User: The target is a glutamyl-tRNA amidotransferase from the Parcubacteria group, possibly a single domain of it: MTLYQQIEADRMIAMKASDELRLSTLRMISTVMKNAMIAKKGELTDEEVQKILRTEVKKRKEAHEAFLKADYQDKAAQEKTEMAMIEAYLPAQMSDQDLEQLVSKTLQAANMSEPSQFGQAMGVVMKELAGQADGAKVQSLIKKILNT

The starting binder is a 68-residue minibinder: SDMIFELFRKSMNTLGGDYDELLKEVEEAVKSGDEEEKEKLRKKYKKYFIDDEDFDFFYEEVKERLAQ

Co-folded model of the target and the binder:
Amino acid sequence: MTLYQQIEADRMIAMKASDELRLSTLRMISTVMKNAMIAKKGELTDEEVQKILRTEVKKRKEAHEAFLKADYQDKAAQEKTEMAMIEAYLPAQMSDQDLEQLVSKTLQAANMSEPSQFGQAMGVVMKELAGQADGAKVQSLIKKILNT
Amino acid sequence: SDMIFELFRKSMNTLGGDYDELLKEVEEAVKSGDEEEKEKLRKKYKKYFIDDEDFDFFYEEVKERLAQ
Repeated sequence: MTLYQQIEADRMIAMKASDELRLSTLRMISTVMKNAMIAKKGELTDEEVQKILRTEVKKRKEAHEAFLKADYQDKAAQEKTEMAMIEAYLPAQMSDQDLEQLVSKTLQAANMSEPSQFGQAMGVVMKELAGQADGAKVQSLIKKILNT
Repeated sequence: SDMIFELFRKSMNTLGGDYDELLKEVEEAVKSGDEEEKEKLRKKYKKYFIDDEDFDFFYEEVKERLAQ
């Protein structure tokens, strides 16, 4: 079952259960996915759906922070709940410790230990991670490992 | 419930549709039990709903409310 199909199935479940907040959240996601399918003229891959979900999480994080700053506690709480619902479809982020171990092992296996190899190291490590970590964090770790 | 209808009202307003007209026409179709009128409304309002199941859900919610 694709991620698109899972989200659509969960929207149907929310409709049957009259789960209003979940339905509102999933209907919004379905609208964005539908518009993206029309623009692409085709079906979405799981990676494309994940990108949509990450964008929607970022929007809600920004709205949550704005509502907290304006002291709208109820609206801030709703944005946080919606954000958590969307995040449940995304892969878990790798811990900083696991990321450091993976980066170190990957560079060691590729025999990369010199600062001049930074560009090669970025390429190899980012391929290994398959989007499970922030590129800025990866860059910082590689600089740390190679700069000694 | 009232929160479900508010969900569809907000969604319709965001897309520039007329929710009051939609609701009135669906109520009339539900009261008549006319499946041809339901199909006509599904086509008329197609762009305001995710898919046919989304429209059918709204139709059934209206039907349930009118039966109370």

Where do they meet?

Expert: On a helical face of the target that includes Arg11, Met12, Met15, Glu20, Leu23, Ser24, Arg27, Thr31 and Lys34. The binder presents its first helix, its fourth helix and the loop preceding the fourth. All structures and outcomes here are computed, and none has been checked by experiment.

User: What does Ile50→Ser do in that binder loop?

Expert: It is predicted to destabilize the complex severely. Ile50 rests against the target's Arg11, Ser30 and Thr31, and its backbone hydrogen-bonds to Lys34. With serine, no reliable binding arrangement emerges, probably because a small polar group cannot fill that space.

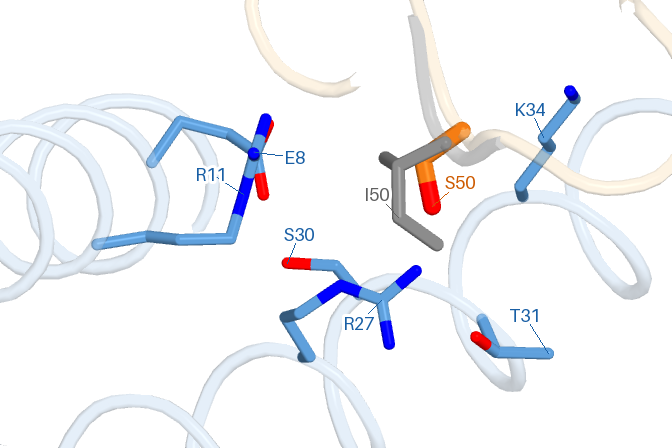
Ile50→Ser overlaid on the earlier pose near Arg11, Ser30, Thr31 and Lys34, with the old side chain gray, the new one orange and target residues blue. Throughout, dashed lines are the polar contacts of just the one model drawn; only those that persist from model to model count as bonds in the text.

User: And Tyr48→Arg, in the binder's third helix?

Expert: This is computed to be highly unfavorable. Tyr48 only grazes the target's Arg27, yet the variant has no dependable pose. So little contact doesn't explain the loss, though tyrosine may support the binder's own fold.

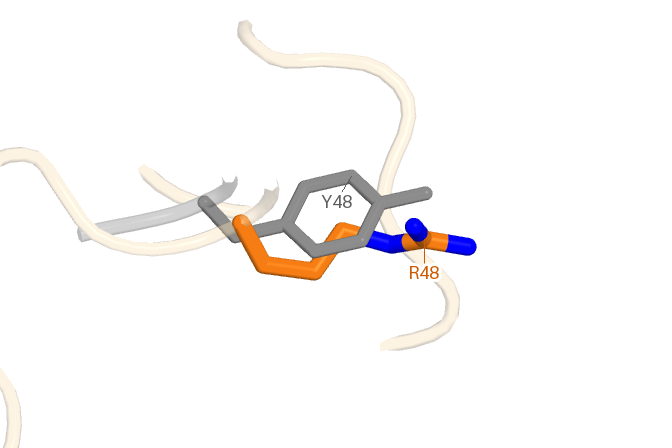
Tyr48→Arg overlaid on the earlier pose, with no target residue near enough to show.

User: How does Phe8→Leu fare in the binder's first helix?

Expert: It is expected to reduce affinity sharply. Phe8 lies against the target's Arg27, and with leucine the binder's placement becomes uncertain. An aromatic ring plausibly suits arginine's flat, charged end better than a branched aliphatic group.

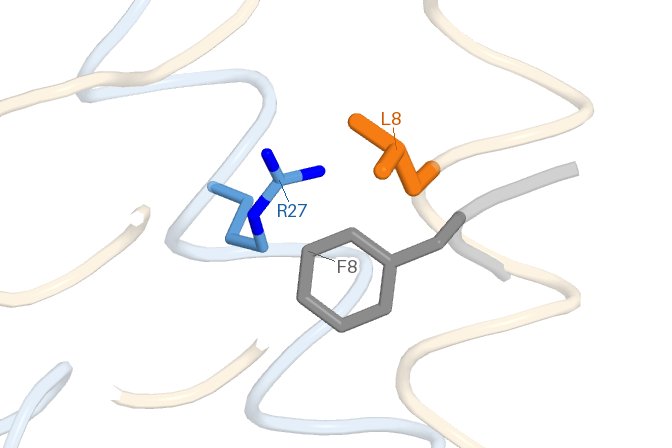
Phe8→Leu beside the target's Arg27.

User: What about Ser11→Tyr, on the same helix?

Expert: The swap is predicted to destabilize the complex greatly. The binder's Ser11 hydrogen-bonds to the target's Arg27, while the tyrosine variant cannot be placed reliably. Its ring may be too bulky here.

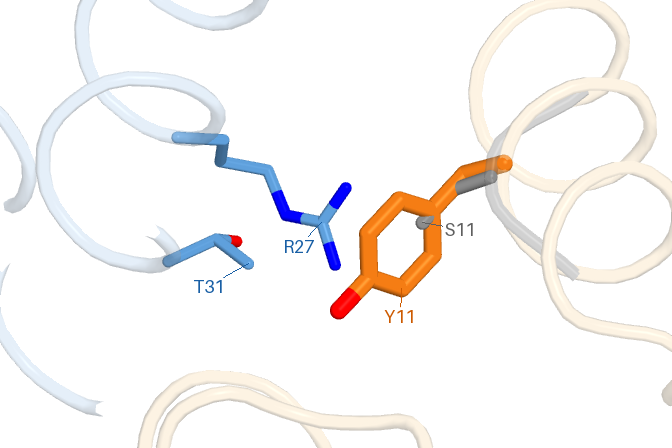
Ser11→Tyr overlaid on the earlier pose, near the target's Arg27 and Thr31.

User: And Glu53→Met, in the binder's fourth helix?

Expert: A large drop in affinity is expected. Glu53 leans on the target's Met12, which might seem a good neighbor for another methionine, but no convincing pose results. The contacts don't reveal why.

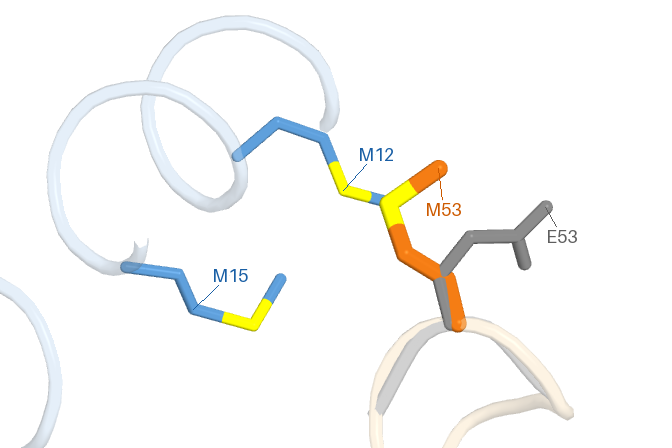
Glu53→Met overlaid on the earlier pose, near the target's Met12 and Met15.

User: What happens with Glu61→Gln, further along that helix?

Expert: It is computed to be favorable, and this variant becomes the running best. Glu61 brushes the target's Ser18, whereas glutamine has no lasting target contact. Elsewhere, the binder's Ile50 gains contact with Arg27. Removing a negative charge may help indirectly, but the mechanism is unclear.

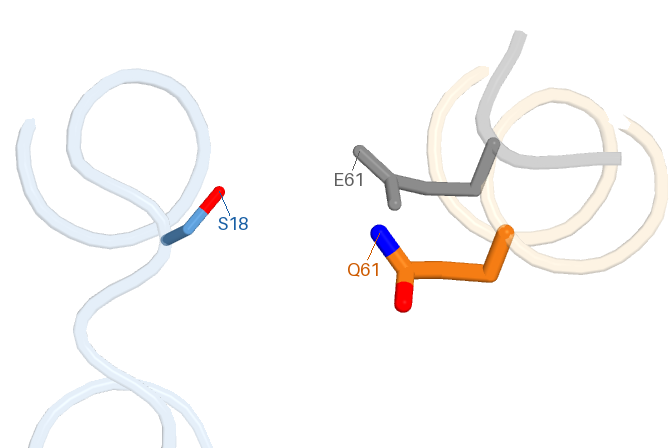
Glu61→Gln near the target's Ser18.

User: With Gln61 in place, what does Ser11→Asp do?

Expert: Predicted affinity is about unchanged, so serine stays. Its hydrogen bond to the target's Arg27 becomes a salt bridge. Charged groups are costly to pull out of water, which may offset the added attraction.

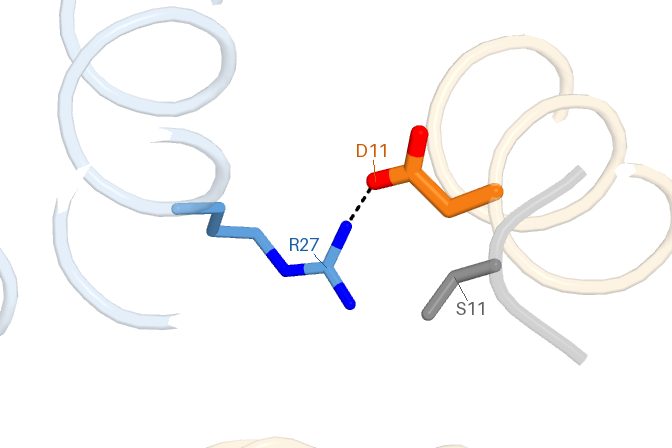
Ser11→Asp beside the target's Arg27.

User: And Leu7→Asp, in the binder's first helix?

Expert: This is expected to enhance affinity, and the running best now carries both Asp7 and Gln61. Leucine lies against the target's Ser24 and Arg27. Aspartate keeps the Ser24 contact and adds a hydrogen bond to it. The binder's Met3 also reaches Ser24, while its Ser11 and Thr14 meet Thr31. A polar partner for Ser24 seems to seat the whole helix better.

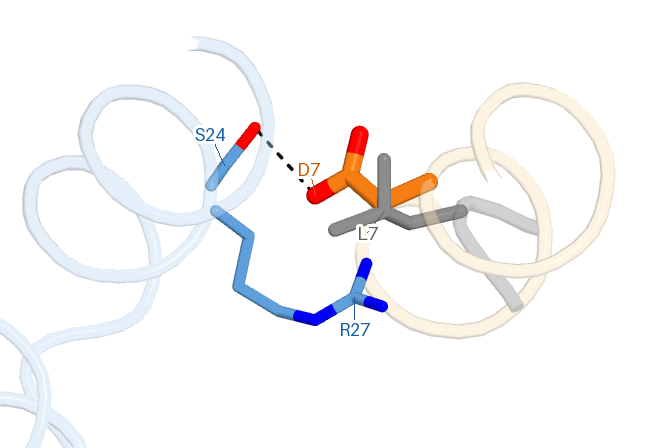
Leu7→Asp with the target's Ser24 and Arg27.

User: What about Lys46→Glu, in the binder's third helix?

Expert: It is computed to be neutral and isn't kept. Lys46 skims the target's Lys34, and Glu46 hydrogen-bonds to that residue through the backbone. Despite the reversed charge, no salt bridge appears.

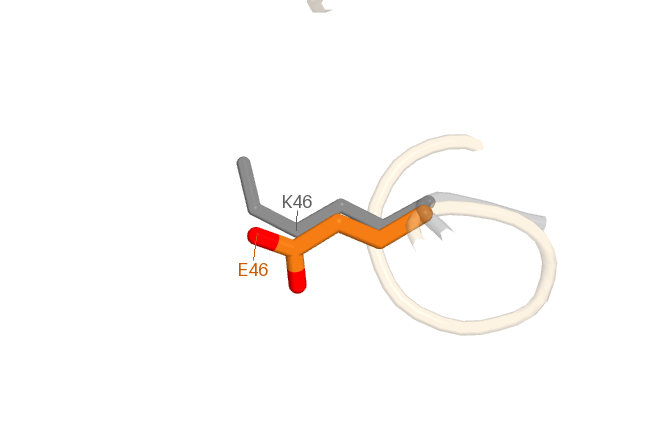
Lys46→Glu, with no target residue near enough to show.

User: And Ser1→Leu, at the binder's N-terminus?

Expert: That is predicted to destabilize the complex, so serine remains. In the running best, Ser1 has only a glancing contact with the target's Glu20, and leucine does the same. The contacts leave the loss unexplained, though a greasy group may be ill suited to a chain end near an acid.

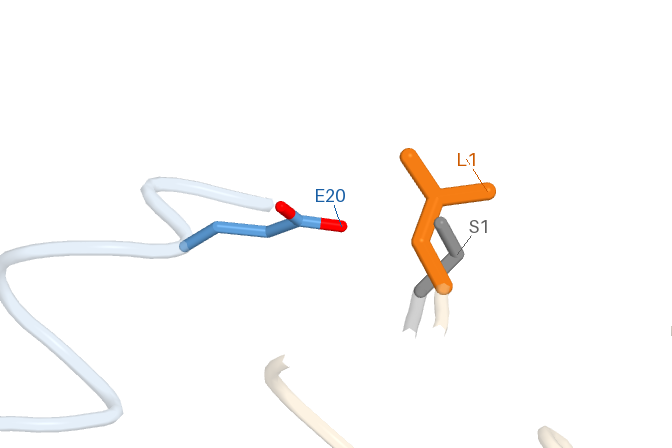
Ser1→Leu near the target's Glu20.

User: How does Phe57→Arg do in the binder's fourth helix?

Expert: Affinity is expected to stay about level, and Phe57 is retained. Both side chains lie against the target's Met15 and Leu23, with arginine's long stem presumably standing in for the ring. Its charge does come near Arg27, and the binder's Ile4 loses contact with Glu20, without an evident net cost.

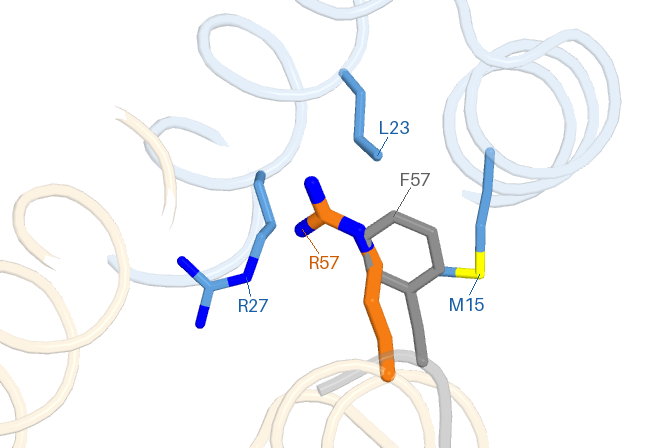
Phe57→Arg with the target's Met15, Leu23 and Arg27.

User: What does Met3→Glu do in the binder's first helix?

Expert: The swap is computed to be neutral and isn't adopted. Met3 touches the target's Glu20, Leu21 and Ser24, while glutamate holds no steady contact. That packing therefore looks dispensable.

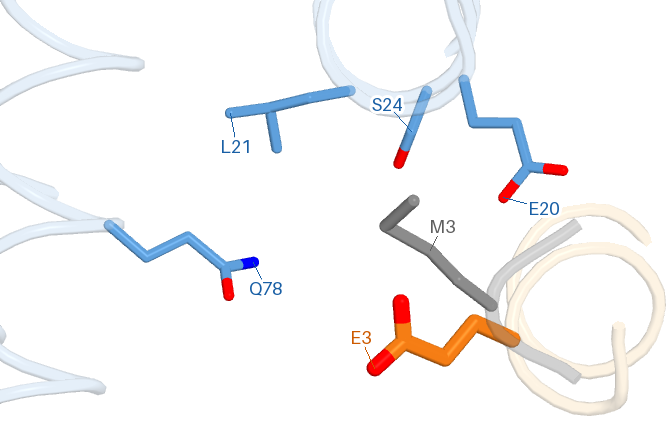
Met3→Glu near the target's Glu20, Leu21, Ser24 and Gln78.

User: And Ser11→Glu on the binder?

Expert: Predicted stability hardly changes, so serine stays. Glutamate trades the hydrogen bond to the target's Arg27 and the contact with Thr31 for a salt bridge to Arg27. The binder's Ile4 gains Leu23, and Ile50 gains a backbone hydrogen bond to Lys34. However, Asp7 packs less against Ser24, and Thr14 and Leu15 leave Thr31. The gains and losses apparently cancel.

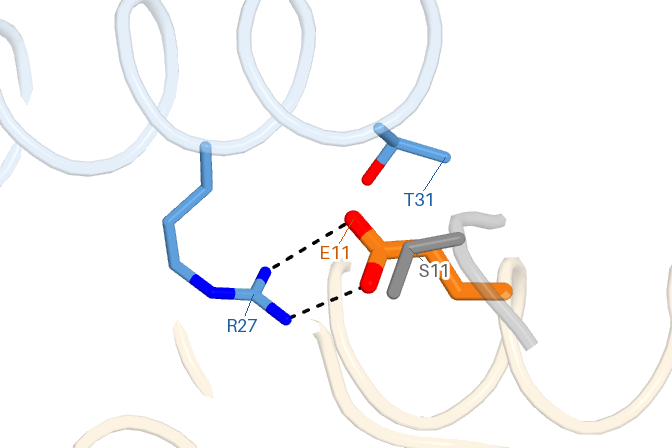
Ser11→Glu with the target's Arg27 and Thr31.

User: What does Phe8→Leu do now that the binder has Asp7 and Gln61?

Expert: It is expected to reduce affinity, though less drastically than before, and Phe8 stays. Leucine scarcely reaches the target's Arg27. The binder's Ser11 also loses its hydrogen bond to Arg27, Met3 leaves Ser24, and Ile4 leaves Glu20. This suggests that the ring helps position the entire helix.

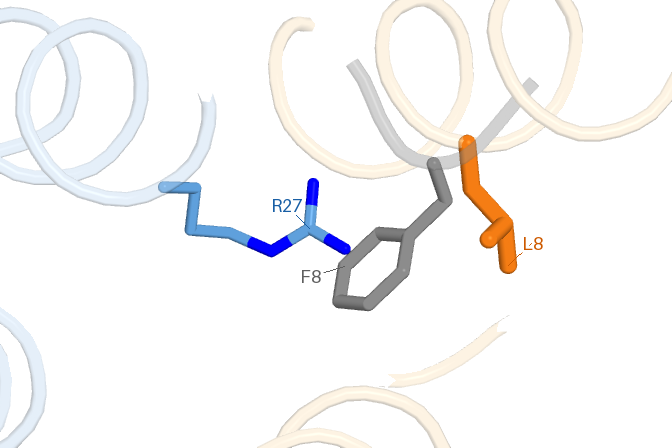
Phe8→Leu beside the target's Arg27, in the binder carrying Asp7 and Gln61.

User: And Lys10→Ala, on that helix?

Expert: It is predicted to leave stability much the same, and isn't carried forward. Lys10 rests on the target's Met28, while alanine makes no lasting contact. The lysine seems to contribute little.

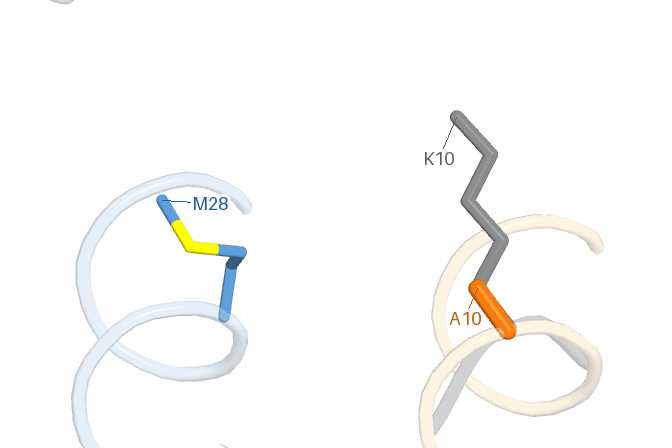
Lys10→Ala near the target's Met28.

User: What about Phe49→Asn, in the binder's loop?

Expert: This is computed to be strongly unfavorable. Phe49 hydrogen-bonds to the target's Lys34 through its backbone, which asparagine could also do in principle, yet no trustworthy pose is found. The ring may hold the loop in the shape that this bond requires.

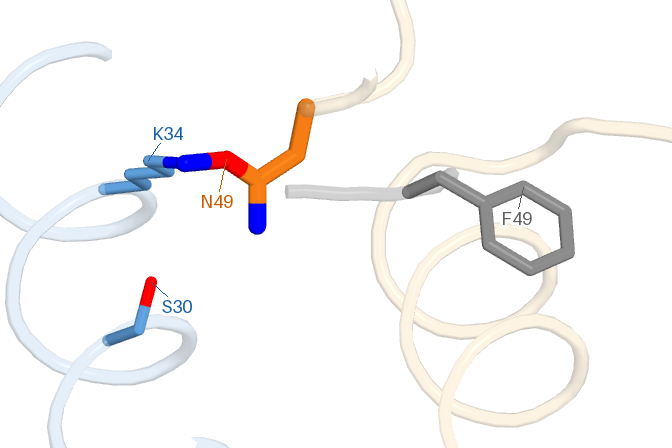
Phe49→Asn near the target's Ser30 and Lys34.

User: How does the binder's Ser11→Leu fare?

Expert: It is expected to reduce affinity, so serine is kept. Leucine still touches the target's Thr31 but cannot hydrogen-bond to Arg27. The binder's Thr14 and Leu15 lose Thr31, although Ile50 gains a backbone bond to Lys34. Taken with tyrosine, aspartate and glutamate, this suggests that the position needs a modestly sized polar partner for Arg27.

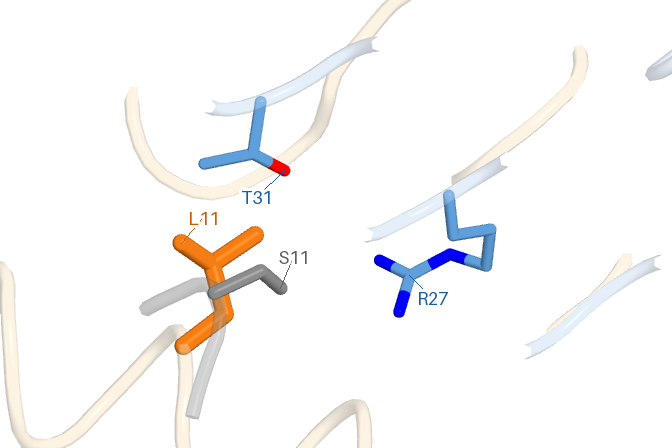
Ser11→Leu with the target's Arg27 and Thr31.

User: And Glu53→Ala, in the binder's fourth helix?

Expert: The swap is computed to be neutral, and Glu53 remains. Alanine still touches the target's Met12, so neither glutamate's charge nor its length seems essential. Lost charge alone is thus an unlikely explanation for the methionine result, although that swap was made in the starting binder.

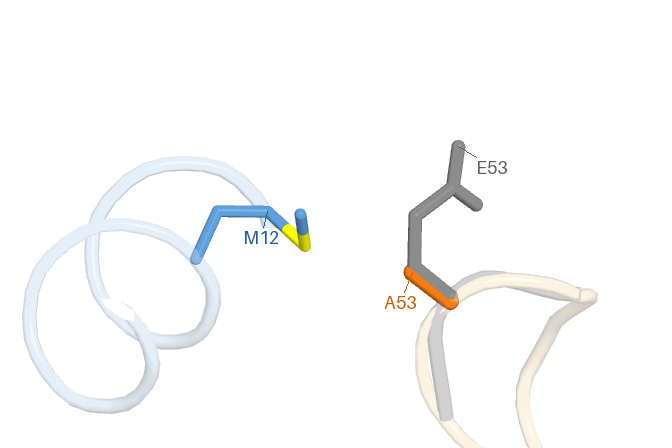
Glu53→Ala beside the target's Met12.

User: What does Phe49→Trp do in the binder's loop?

Expert: It is predicted to destabilize the complex markedly and isn't kept. Tryptophan preserves the backbone bond to the target's Lys34 and adds contacts with Lys34, Met37 and Ile38, but the binder shifts. Its Met3 moves from Ser24 to Ser18 and Leu23, Ile4 moves from Glu20 to Met15, and Asp7 loses its hydrogen bond to Ser24. The local gain seems to cost the first helix its fit. Together with asparagine, this points to a need for phenylalanine's particular size and shape.

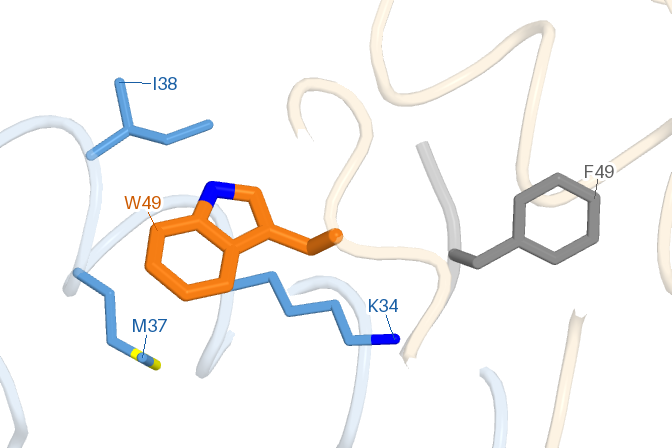
Phe49→Trp with the target's Lys34, Met37 and Ile38, the old binder overlaid on the new pose.

User: Which design is best overall?

Expert: The one combining Glu61→Gln and Leu7→Asp, which has a confidently modelled interface and is predicted to bind far better than the start: SDMIFEDFRKSMNTLGGDYDELLKEVEEAVKSGDEEEKEKLRKKYKKYFIDDEDFDFFYEQVKERLAQ

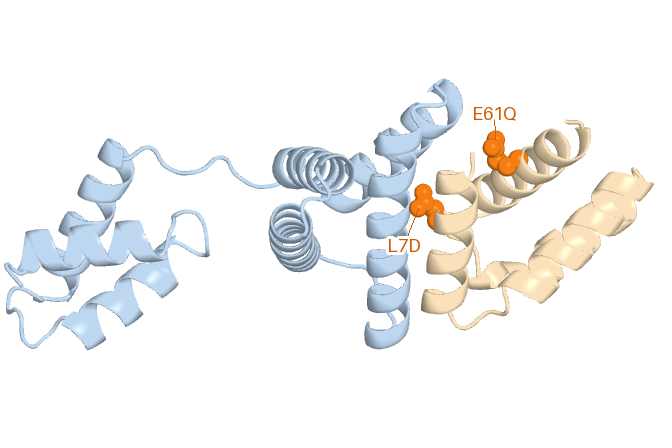
The final complex, with the target pale blue, the binder pale orange and the changed side chains as orange spheres.

User: So what does this target want from a binder?

Expert: The predictions favor a binder organized around the target's Arg27, with the aromatic Phe8 against it and a modest polar residue at position 11 bonding to it. Serine, aspartate and glutamate perform alike there. The binder's Asp54 also forms a salt bridge with Arg27, and its Asp51 with the target's Arg11, though neither was varied.

At position 7, aspartate hydrogen-bonding to the target's Ser24 is favored over leucine. In the loop, the predictions favor Phe49 and a substantial hydrophobic side chain such as Ile50, and at position 61 neutral glutamine over glutamate. Binder positions 3, 10, 46 and 57 each tolerate the swap tried, as does 53 with alanine.

The swaps predicted to hurt, and so to avoid, are leucine at 1, 8 or 11, tyrosine at 11, arginine at 48, asparagine or tryptophan at 49, serine at 50 and methionine at 53. Extra contacts are a poor bargain when they pull the first helix away from Ser24.